# Editing a minibinder against a Pedobacter cupin domain-containing protein

The target is a cupin domain-containing protein from Pedobacter.

Target sequence: MTKQIKQNCGIHFKLTILTSLLLISINSIAQDKIIRKELLTADIGSRVIKKVDVKEIKFRPGQQTGLHRHPCPVISYIVSGAVLFQVEGDTLKTLKAGDVAFEPADKRIIRFDNASKTKPLVFIPYYLINNEKVLIEMLPLKPKE

Starting minibinder sequence: QLTEEEEKKLLKKEMKQLLKEFKEIIKKYKKSGKSGEEIRSLKGYYNNLEDLYQNNDTEQFKANKERFKKYLKEIKEKLAQ

A model of the two together, with the target as the first chain:
């Protein structure tokens, strides 16, 4: 009776340790996995890209860009805050930290504004440049017909 | 013939003058009671020019200078009507 109790305790202890080691290993493997999140796939057409210009831009609370266009494609990562974003022909979107905006070349950008009246917006635009000298072109309002 | 440094100084001075003109025309437009869309457009131009000025980006200004001047002219004419 006493020997059998000691032997059963030893087996349970070994099984408990093995189970615990297996659970730890599984958790460690899961933490090592590469996590991929799709942010943007943008069609830029058949273009020659000779240069990529990258900036970090901070907008004050409530700051607005106005109606504009870019002669080259622009991809922007939102670092912090939120942006009101609209390309002509698309619906208005609110993009936040971790999101990506795509501004197609030569499309009218209706809105790229800090969505907050109280917090700054920080973003990183990537300009995909061929020979363009101008990065942003401000546009007047079209006359009403 | 201007040196590169002299040209940069001249362009910086031109940016400062244009910023002043945009600020003045925005004030006049607000007093006129005209559309908020035009004021938004004017502020967009001002903000773009202010960014170029604060960052000493004389190359982007030089490439855009005529666009700023043309818009100011158009808006001044529109206000006078």
């Amino acid at each position: 009776m006493t020997k059998q109790i000691k032997q059963n305790c030893g087996i349970h202890f070994k099984l408990t340790i093995l189970t615990s080691l297996l659970l730890i290993s599984i958790n460690s493997i899961a933490q090592d996995k590469i996590i991929r999140k799709e942010l943007l796939t943008a069609d830029i057409g058949s273009r020659v890209i000779k240069k990529v210009d990258v900036k970090e831009i901070k907008f004050r609370p409530g700051q607005q860009t106005g109606l504009h266009r870019h002669p080259c494609p622009v991809i922007s990562y939102i670092v912090s805050g939120a942006v009101l974003f609209q390309v002509e022909g698309d619906t208005l979107k609110t993009l936040k930290a971790g999101d990506v905006a795509f501004e197609p070349a030569d499309k009218r950008i209706i809105r790229f504004d800090n969505a907050s009246k109280t917090k700054p917006l920080v973003f990183i635009p990537y300009y995909l440049i061929n020979n363009e000298k101008v990065l942003i072109e401000m546009l007047p309002l079209k006359p009403k017909e | 013939q201007l040196t590169e440094e002299e040209e940069k100084k001249l362009l910086k001075k031109e940016m400062k003058q244009l910023l002043k003109e945009f600020k003045e025309i925005i004030k006049k437009y607000k007093k006129s009671g005209k559309s908020g869309e035009e004021i938004r457009s004017l502020k967009g131009y001002y903000n773009n020019l202010e960014d170029l000025y604060q960052n000493n980006d004389t190359e982007q200004f030089k490439a855009n200078k005529e666009r700023f001047k043309k818009y100011l002219k158009e808006i001044k004419e529109k206000l006078a009507q």

The structures here are computed rather than measured, so every effect on binding is a prediction.

## Round 1: Y45W

With Y45W, in helix 2, the binder is predicted to bind more tightly, and this design becomes the running best. The tyrosine lies against target loop residues M138 and L139 and hydrogen-bonds to the M138 backbone. Tryptophan gives up that bond but extends the contact to target P140. Meanwhile, binder R67 trades its salt bridge with target E137 for a hydrogen bond to the M138 backbone. The broader indole ring probably covers this nonpolar stretch better.

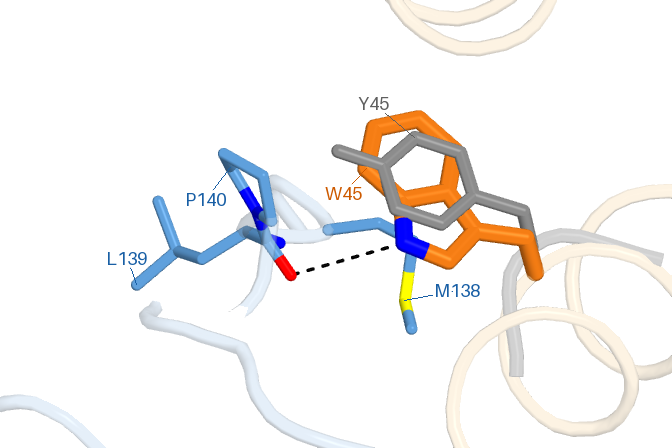
Y45W beside target M138, L139 and P140, with the old side chain in gray, the new one in orange and target residues in blue. Each close-up shows one of several predicted models, with close polar atoms joined by dashes; the description keeps to bonds found in a majority of the models.

## Round 2: S41A

S41A, a turn earlier in helix 2, leaves predicted binding about the same and is not kept. Alanine rests against target L141 just as serine does. Binder E37 picks up contact with L141, while binder N47 loses touch with target Q63. The serine hydroxyl seems to contribute little here.

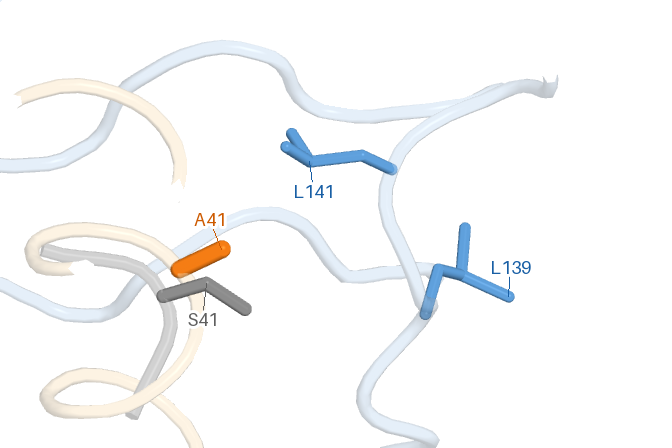
S41A with target L139 and L141.

## Round 3: E37L/R40N

The helix 2 pair E37L/R40N is predicted to bind more weakly, so the running best stands. Binder position 37 only grazes target L141 with either side chain. Binder R40 is more involved: it contacts and hydrogen-bonds to target Q64, and forms a salt bridge with D113 on a target strand, despite the positive R111 nearby. The shorter asparagine merely brushes Q64, and binder N64 also loses contact with target V134. The arginine's lost interactions could matter, but the two edits cannot be separated.

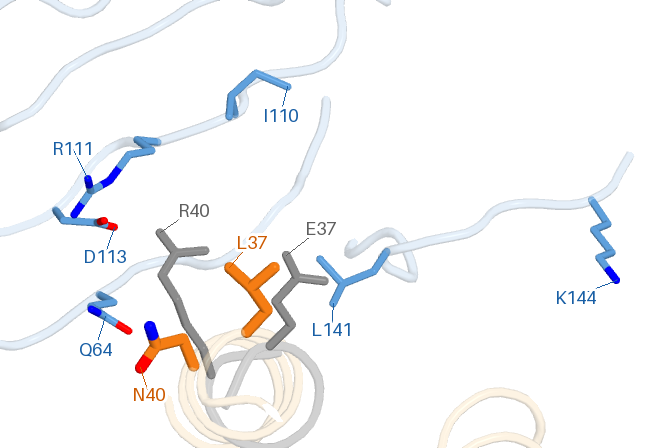
E37L/R40N with target Q64, R111, D113 and L141.

## Round 4: A63V

Predicted binding hardly moves with A63V in helix 3, and the edit is dropped. Alanine sits at the fringe of target loop residues K133 and V134, whereas valine makes proper contact with V134. Binder R67 also regains its salt bridge with target E137. However, binder Q60 and N64 both lose contact with V134, and N64 loses its hydrogen bond to the target I136 backbone. The gains and losses may simply cancel.

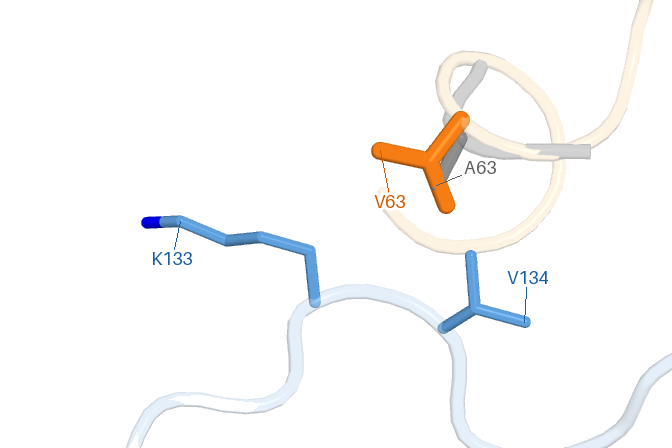
A63V with target K133 and V134.

## Round 5: A63L/N64Q

Tighter binding is predicted for A63L/N64Q in helix 3, and both edits enter the running best. Leucine reaches target K133 and V134, which alanine only skims. The binder's new Q64 does what asparagine did, touching V134 and hydrogen-bonding to the target I136 backbone. Binder Q60 loses its V134 contact and its bond to the target L135 backbone, and binder N47 leaves target Q63.

Leucine suits a surface made of valine and the aliphatic stem of lysine, and the longer glutamine may let the backbone bond coexist with a bulkier neighbor. Neither edit is tested alone, so the credit belongs to the pair.

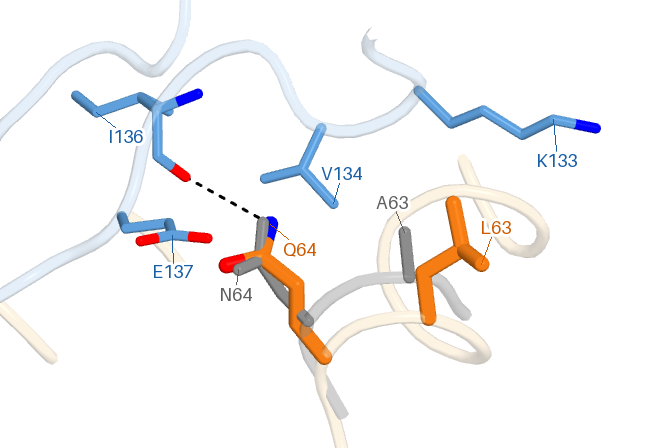
A63L/N64Q with target K133, V134 and I136.

## Round 6: G44E

G44E, in helix 2, gives a design predicted to bind more weakly, and glycine stays. Binder G44 lies just within reach of target Q64, T65, G66 and M138. Glutamate presses against G66, but binder R40 loses its salt bridge with target D113, and binder N47 its hydrogen bond to the target Q64 backbone. My reading is that the helix passes so close to this loop that a long side chain disturbs the neighboring contacts.

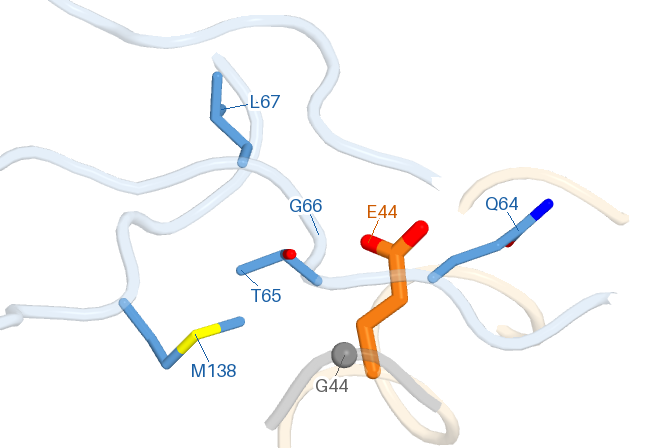
G44E with target Q64, T65, G66 and M138.

## Round 7: Q60W/L63M

The design carrying Q60W/L63M in helix 3 is predicted to bind far more weakly and is set aside. Binder Q60 hydrogen-bonds to the target K133 backbone; tryptophan replaces that bond with packing against K133 and V134. Methionine touches the same residues as leucine, and binder W45 loses contact with target P140. The missing bond and crowding around V134 are both plausible costs, though the contacts don't explain so large a drop or show which edit causes it.

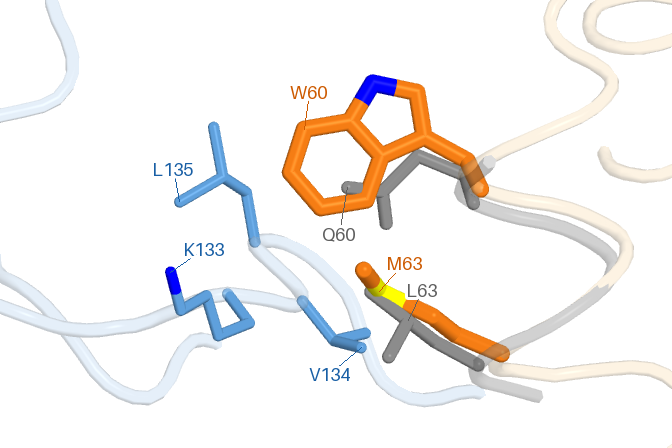
Q60W/L63M with target K133, V134 and L135.

## Round 8: G44Q

G44Q, back in helix 2, is predicted to bind more weakly than the running best and is not adopted. Locally glutamine looks attractive: it hydrogen-bonds to target Q64 and lies along Q64, T65 and G66, where glycine makes only glancing contact. Yet binder R40 again loses its salt bridge with target D113, and binder W45 loses a hydrogen bond that it makes to the target L139 backbone in the running best. Since neutral glutamine and charged glutamate both do worse, bulk is a likelier problem than charge.

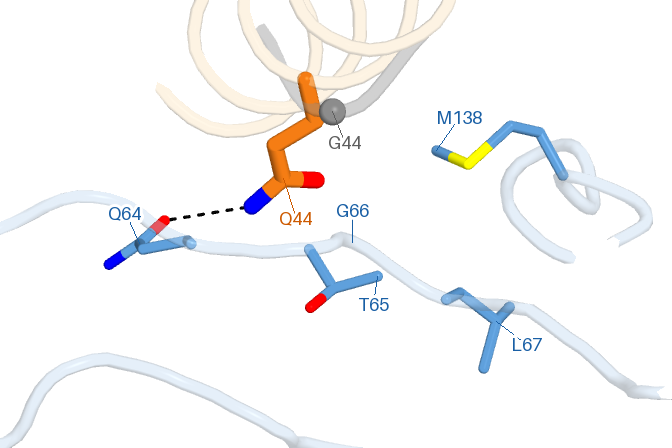
G44Q with target Q64, T65, G66 and M138.

## Round 9: Q1G

Q1G makes no appreciable difference to predicted binding and is not carried forward. The position lies in the loop at the binder's N-terminus, where neither residue makes lasting contact with the target, so there is little to gain or lose.

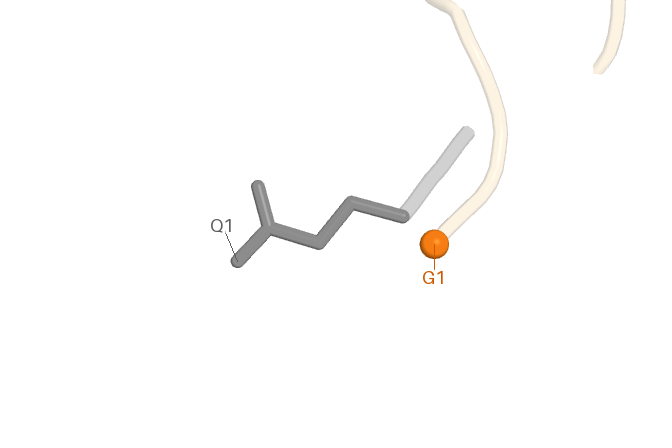
Q1G, with no target residue close enough to be drawn.

## Round 10: R40T

With R40T in helix 2, the design is predicted to bind about as tightly as the running best, which keeps its arginine. Threonine gives up the salt bridge with target D113 but also escapes the like charge of target R111. It contacts and hydrogen-bonds to target Q64, while binder N47 loses its bond to that residue's backbone.

The salt bridge is apparently dispensable, perhaps because nearby repulsion offsets its value. Its loss alone is therefore unlikely to explain the weaker predicted binding of E37L/R40N or the position 44 edits.

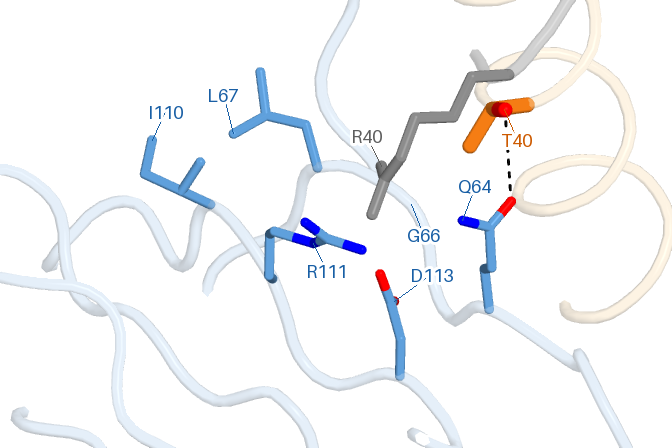
R40T with target Q64, R111 and D113.

## Round 11: Q64M

Replacing the binder's helix 3 glutamine through Q64M gives weaker predicted binding, so the glutamine remains. Methionine is similar in length and keeps the contact with target V134, but it has no amide to hydrogen-bond to the target I136 backbone. No other contact changes, which suggests that this bond, available to both asparagine and glutamine, is worth keeping.

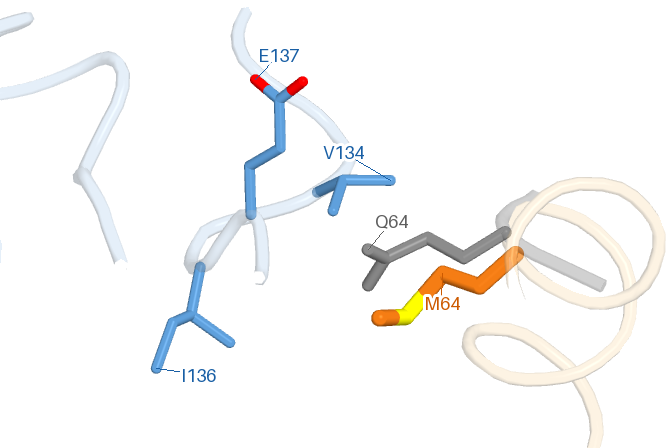
Binder Q64M with target V134, I136 and E137.

## Round 12: W45P

W45P, in helix 2, is predicted to bind far more weakly and is discarded. The tryptophan covers target M138, L139 and P140 and hydrogen-bonds to the L139 backbone. With proline, the binder cannot be placed reliably on the target, so there are no new contacts to interpret. Proline removes the aromatic surface and tends to break helices, and either effect could contribute.

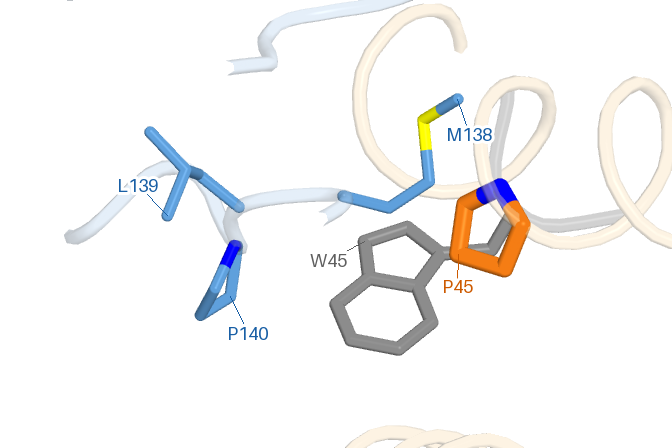
W45P with target M138, L139 and P140.

## Round 13: K12M

Predicted binding is essentially unchanged by K12M in helix 1, and the running best stays as it is. Neither lysine nor methionine engages the target consistently. Exchanging a charge for a nonpolar side chain here seems to go unnoticed at the interface.

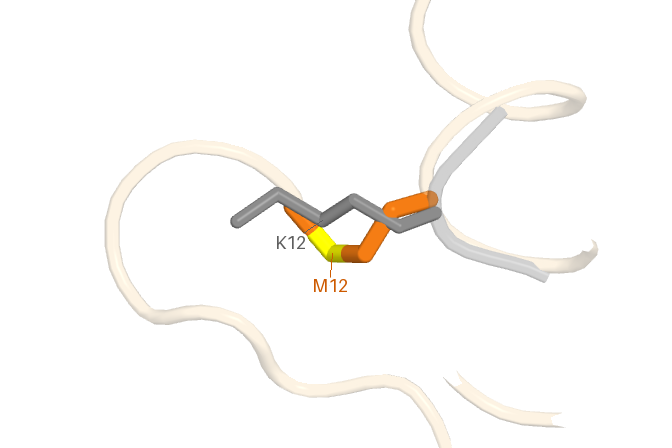
K12M, with no target residue near enough to be shown.

## Round 14: W45Y/Y71K

Combining W45Y in helix 2 with Y71K in helix 3 yields a design predicted to bind far more weakly, and neither edit is retained. Tyrosine at 45 touches only target M138, losing the tryptophan's contacts with L139 and P140 and its backbone bond. Binder Y71 rests on P140, but lysine makes no persistent contact. Binder R67 also loses its bond to the target M138 backbone. New contacts from binder R40 and N47, to target Q64 and Q63 respectively, do not compensate.

Aromatic rings stack well on proline, and P140 now loses both such partners. Round 1 suggests that the reversion accounts for some of the drop, while the share of Y71K is unknown.

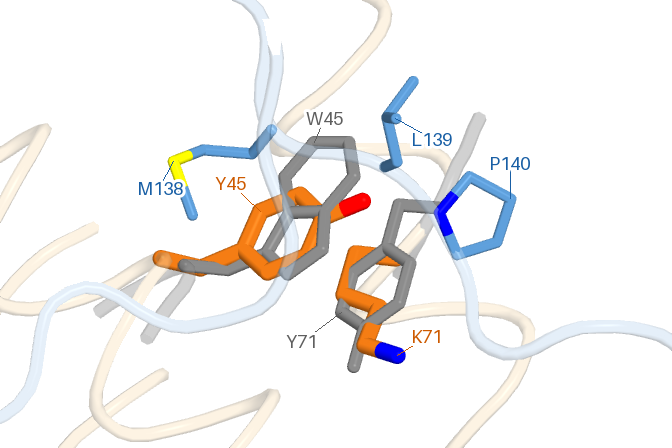
W45Y/Y71K with target M138, L139 and P140.

## Round 15: E37A/S41Q

E37A/S41Q, both in helix 2, is predicted to bind more tightly and takes over as the running best. Alanine at 37 reduces the glutamate's contact with target L141 to a light touch on L141 and E145. At 41, serine reaches only L141, whereas glutamine also lies against target G66 and L67 and hydrogen-bonds to the backbones of L67 and L139. Binder R40 gains contact with target Q64, while binder W45 loses P140 and binder N47 loses its bond to the target Q64 backbone.

Glutamine has the length and the amide to tie two target loops together. That is an appealing explanation, although a contribution from E37A cannot be excluded.

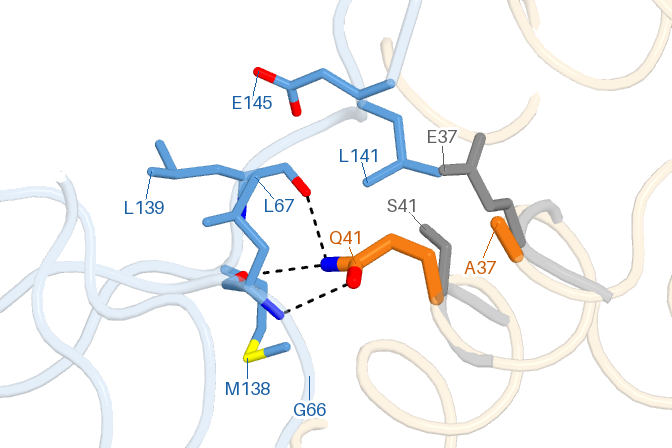
E37A/S41Q with target G66, L67, L139, L141 and E145.

## Round 16: R40Q/R67Y

Much weaker binding is predicted for R40Q/R67Y, in helices 2 and 3, and both arginines stay. Glutamine at 40 still touches target Q64 but loses the hydrogen bond to it and the salt bridge with target D113. Tyrosine at 67 keeps the bond to the target M138 backbone but loses the contact with E137, an acidic residue that suits arginine. The tolerance of R40T might point to R67Y as the costlier edit, but threonine hydrogen-bonds to Q64 and this glutamine does not, so the cause stays open.

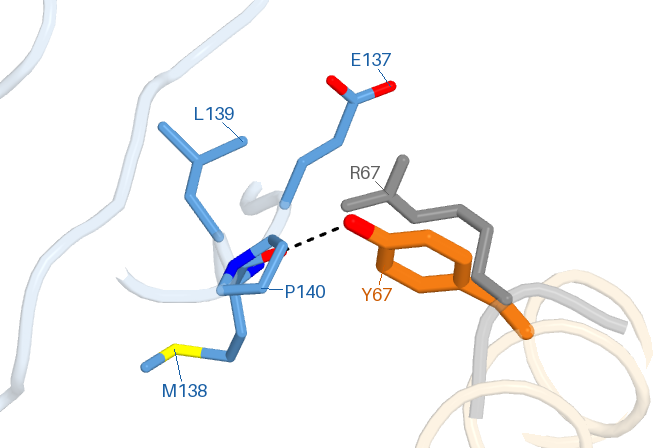
R67Y, one edit of the pair, with target E137, M138, L139 and P140.

## Round 17: Q41G

With Q41G in helix 2, the binder is predicted to bind far more weakly, so the running best is unchanged. Glycine loses the glutamine's contacts with target G66, L67 and L141, along with its backbone bonds to L67 and L139. Binder R40 also loses its hydrogen bond to target Q64. Binder N47 regains its bond to the Q64 backbone and binder E50 forms a salt bridge with target R60, but these fall short. This single edit supports an important role for Q41, though glycine may also destabilize the helix.

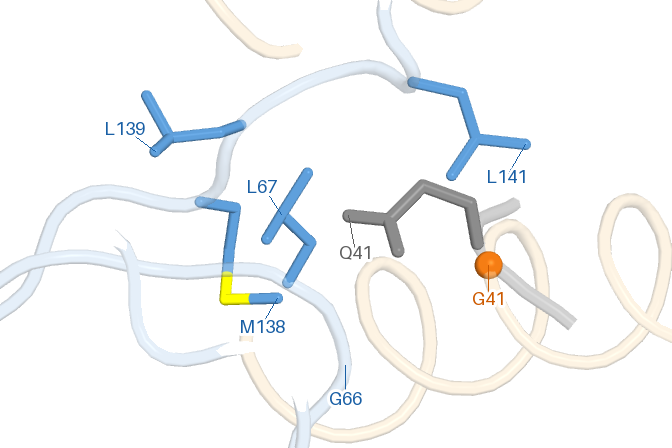
Q41G with target G66, L67, L139 and L141.

## The final design

The best design overall comes from round 15 and carries E37A/S41Q/Y45W/A63L/N64Q. It is predicted to bind far more tightly than the starting design, and its interface is modeled with confidence.

Final sequence: QLTEEEEKKLLKKEMKQLLKEFKEIIKKYKKSGKSGAEIRQLKGWYNNLEDLYQNNDTEQFKLQKERFKKYLKEIKEKLAQ

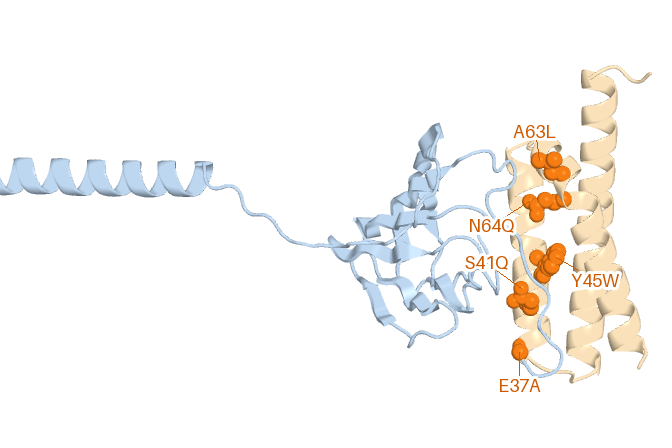
The whole final complex, with the target in pale blue, the binder in pale orange and the side chains that differ from the start as orange spheres.

## What this target wants from a binder

The predictions favor a binder whose helices 2 and 3 follow the target's K133 to L141 loop, covering its nonpolar side chains and hydrogen-bonding to its backbone.

On binder helix 2, they favor glutamine at 41, bridging the backbones of target L67 and L139, and tryptophan at 45 over target M138 and L139, with binder N48 also touching M138. Glycine is preferred at 44, where the helix approaches the target's Q64 to G66 loop. Position 40 accepts arginine or threonine, both able to hydrogen-bond to target Q64.

On binder helix 3, the favored arrangement is leucine at 63 against target K133 and V134, with an amide at 64 bonding to the target I136 backbone. The best design also retains Q60 for the target K133 backbone, R67 for E137 and M138, and the aromatic Y71 for P140. The case for those three is less direct, since each is changed only as part of a pair.

The predictions argue against long side chains at binder position 44, glycine at 41, proline at 45, and trading backbone hydrogen bonds for nonpolar bulk at 64 and possibly 60. The edits at binder positions 1 and 12, away from the interface, offer no predicted gain.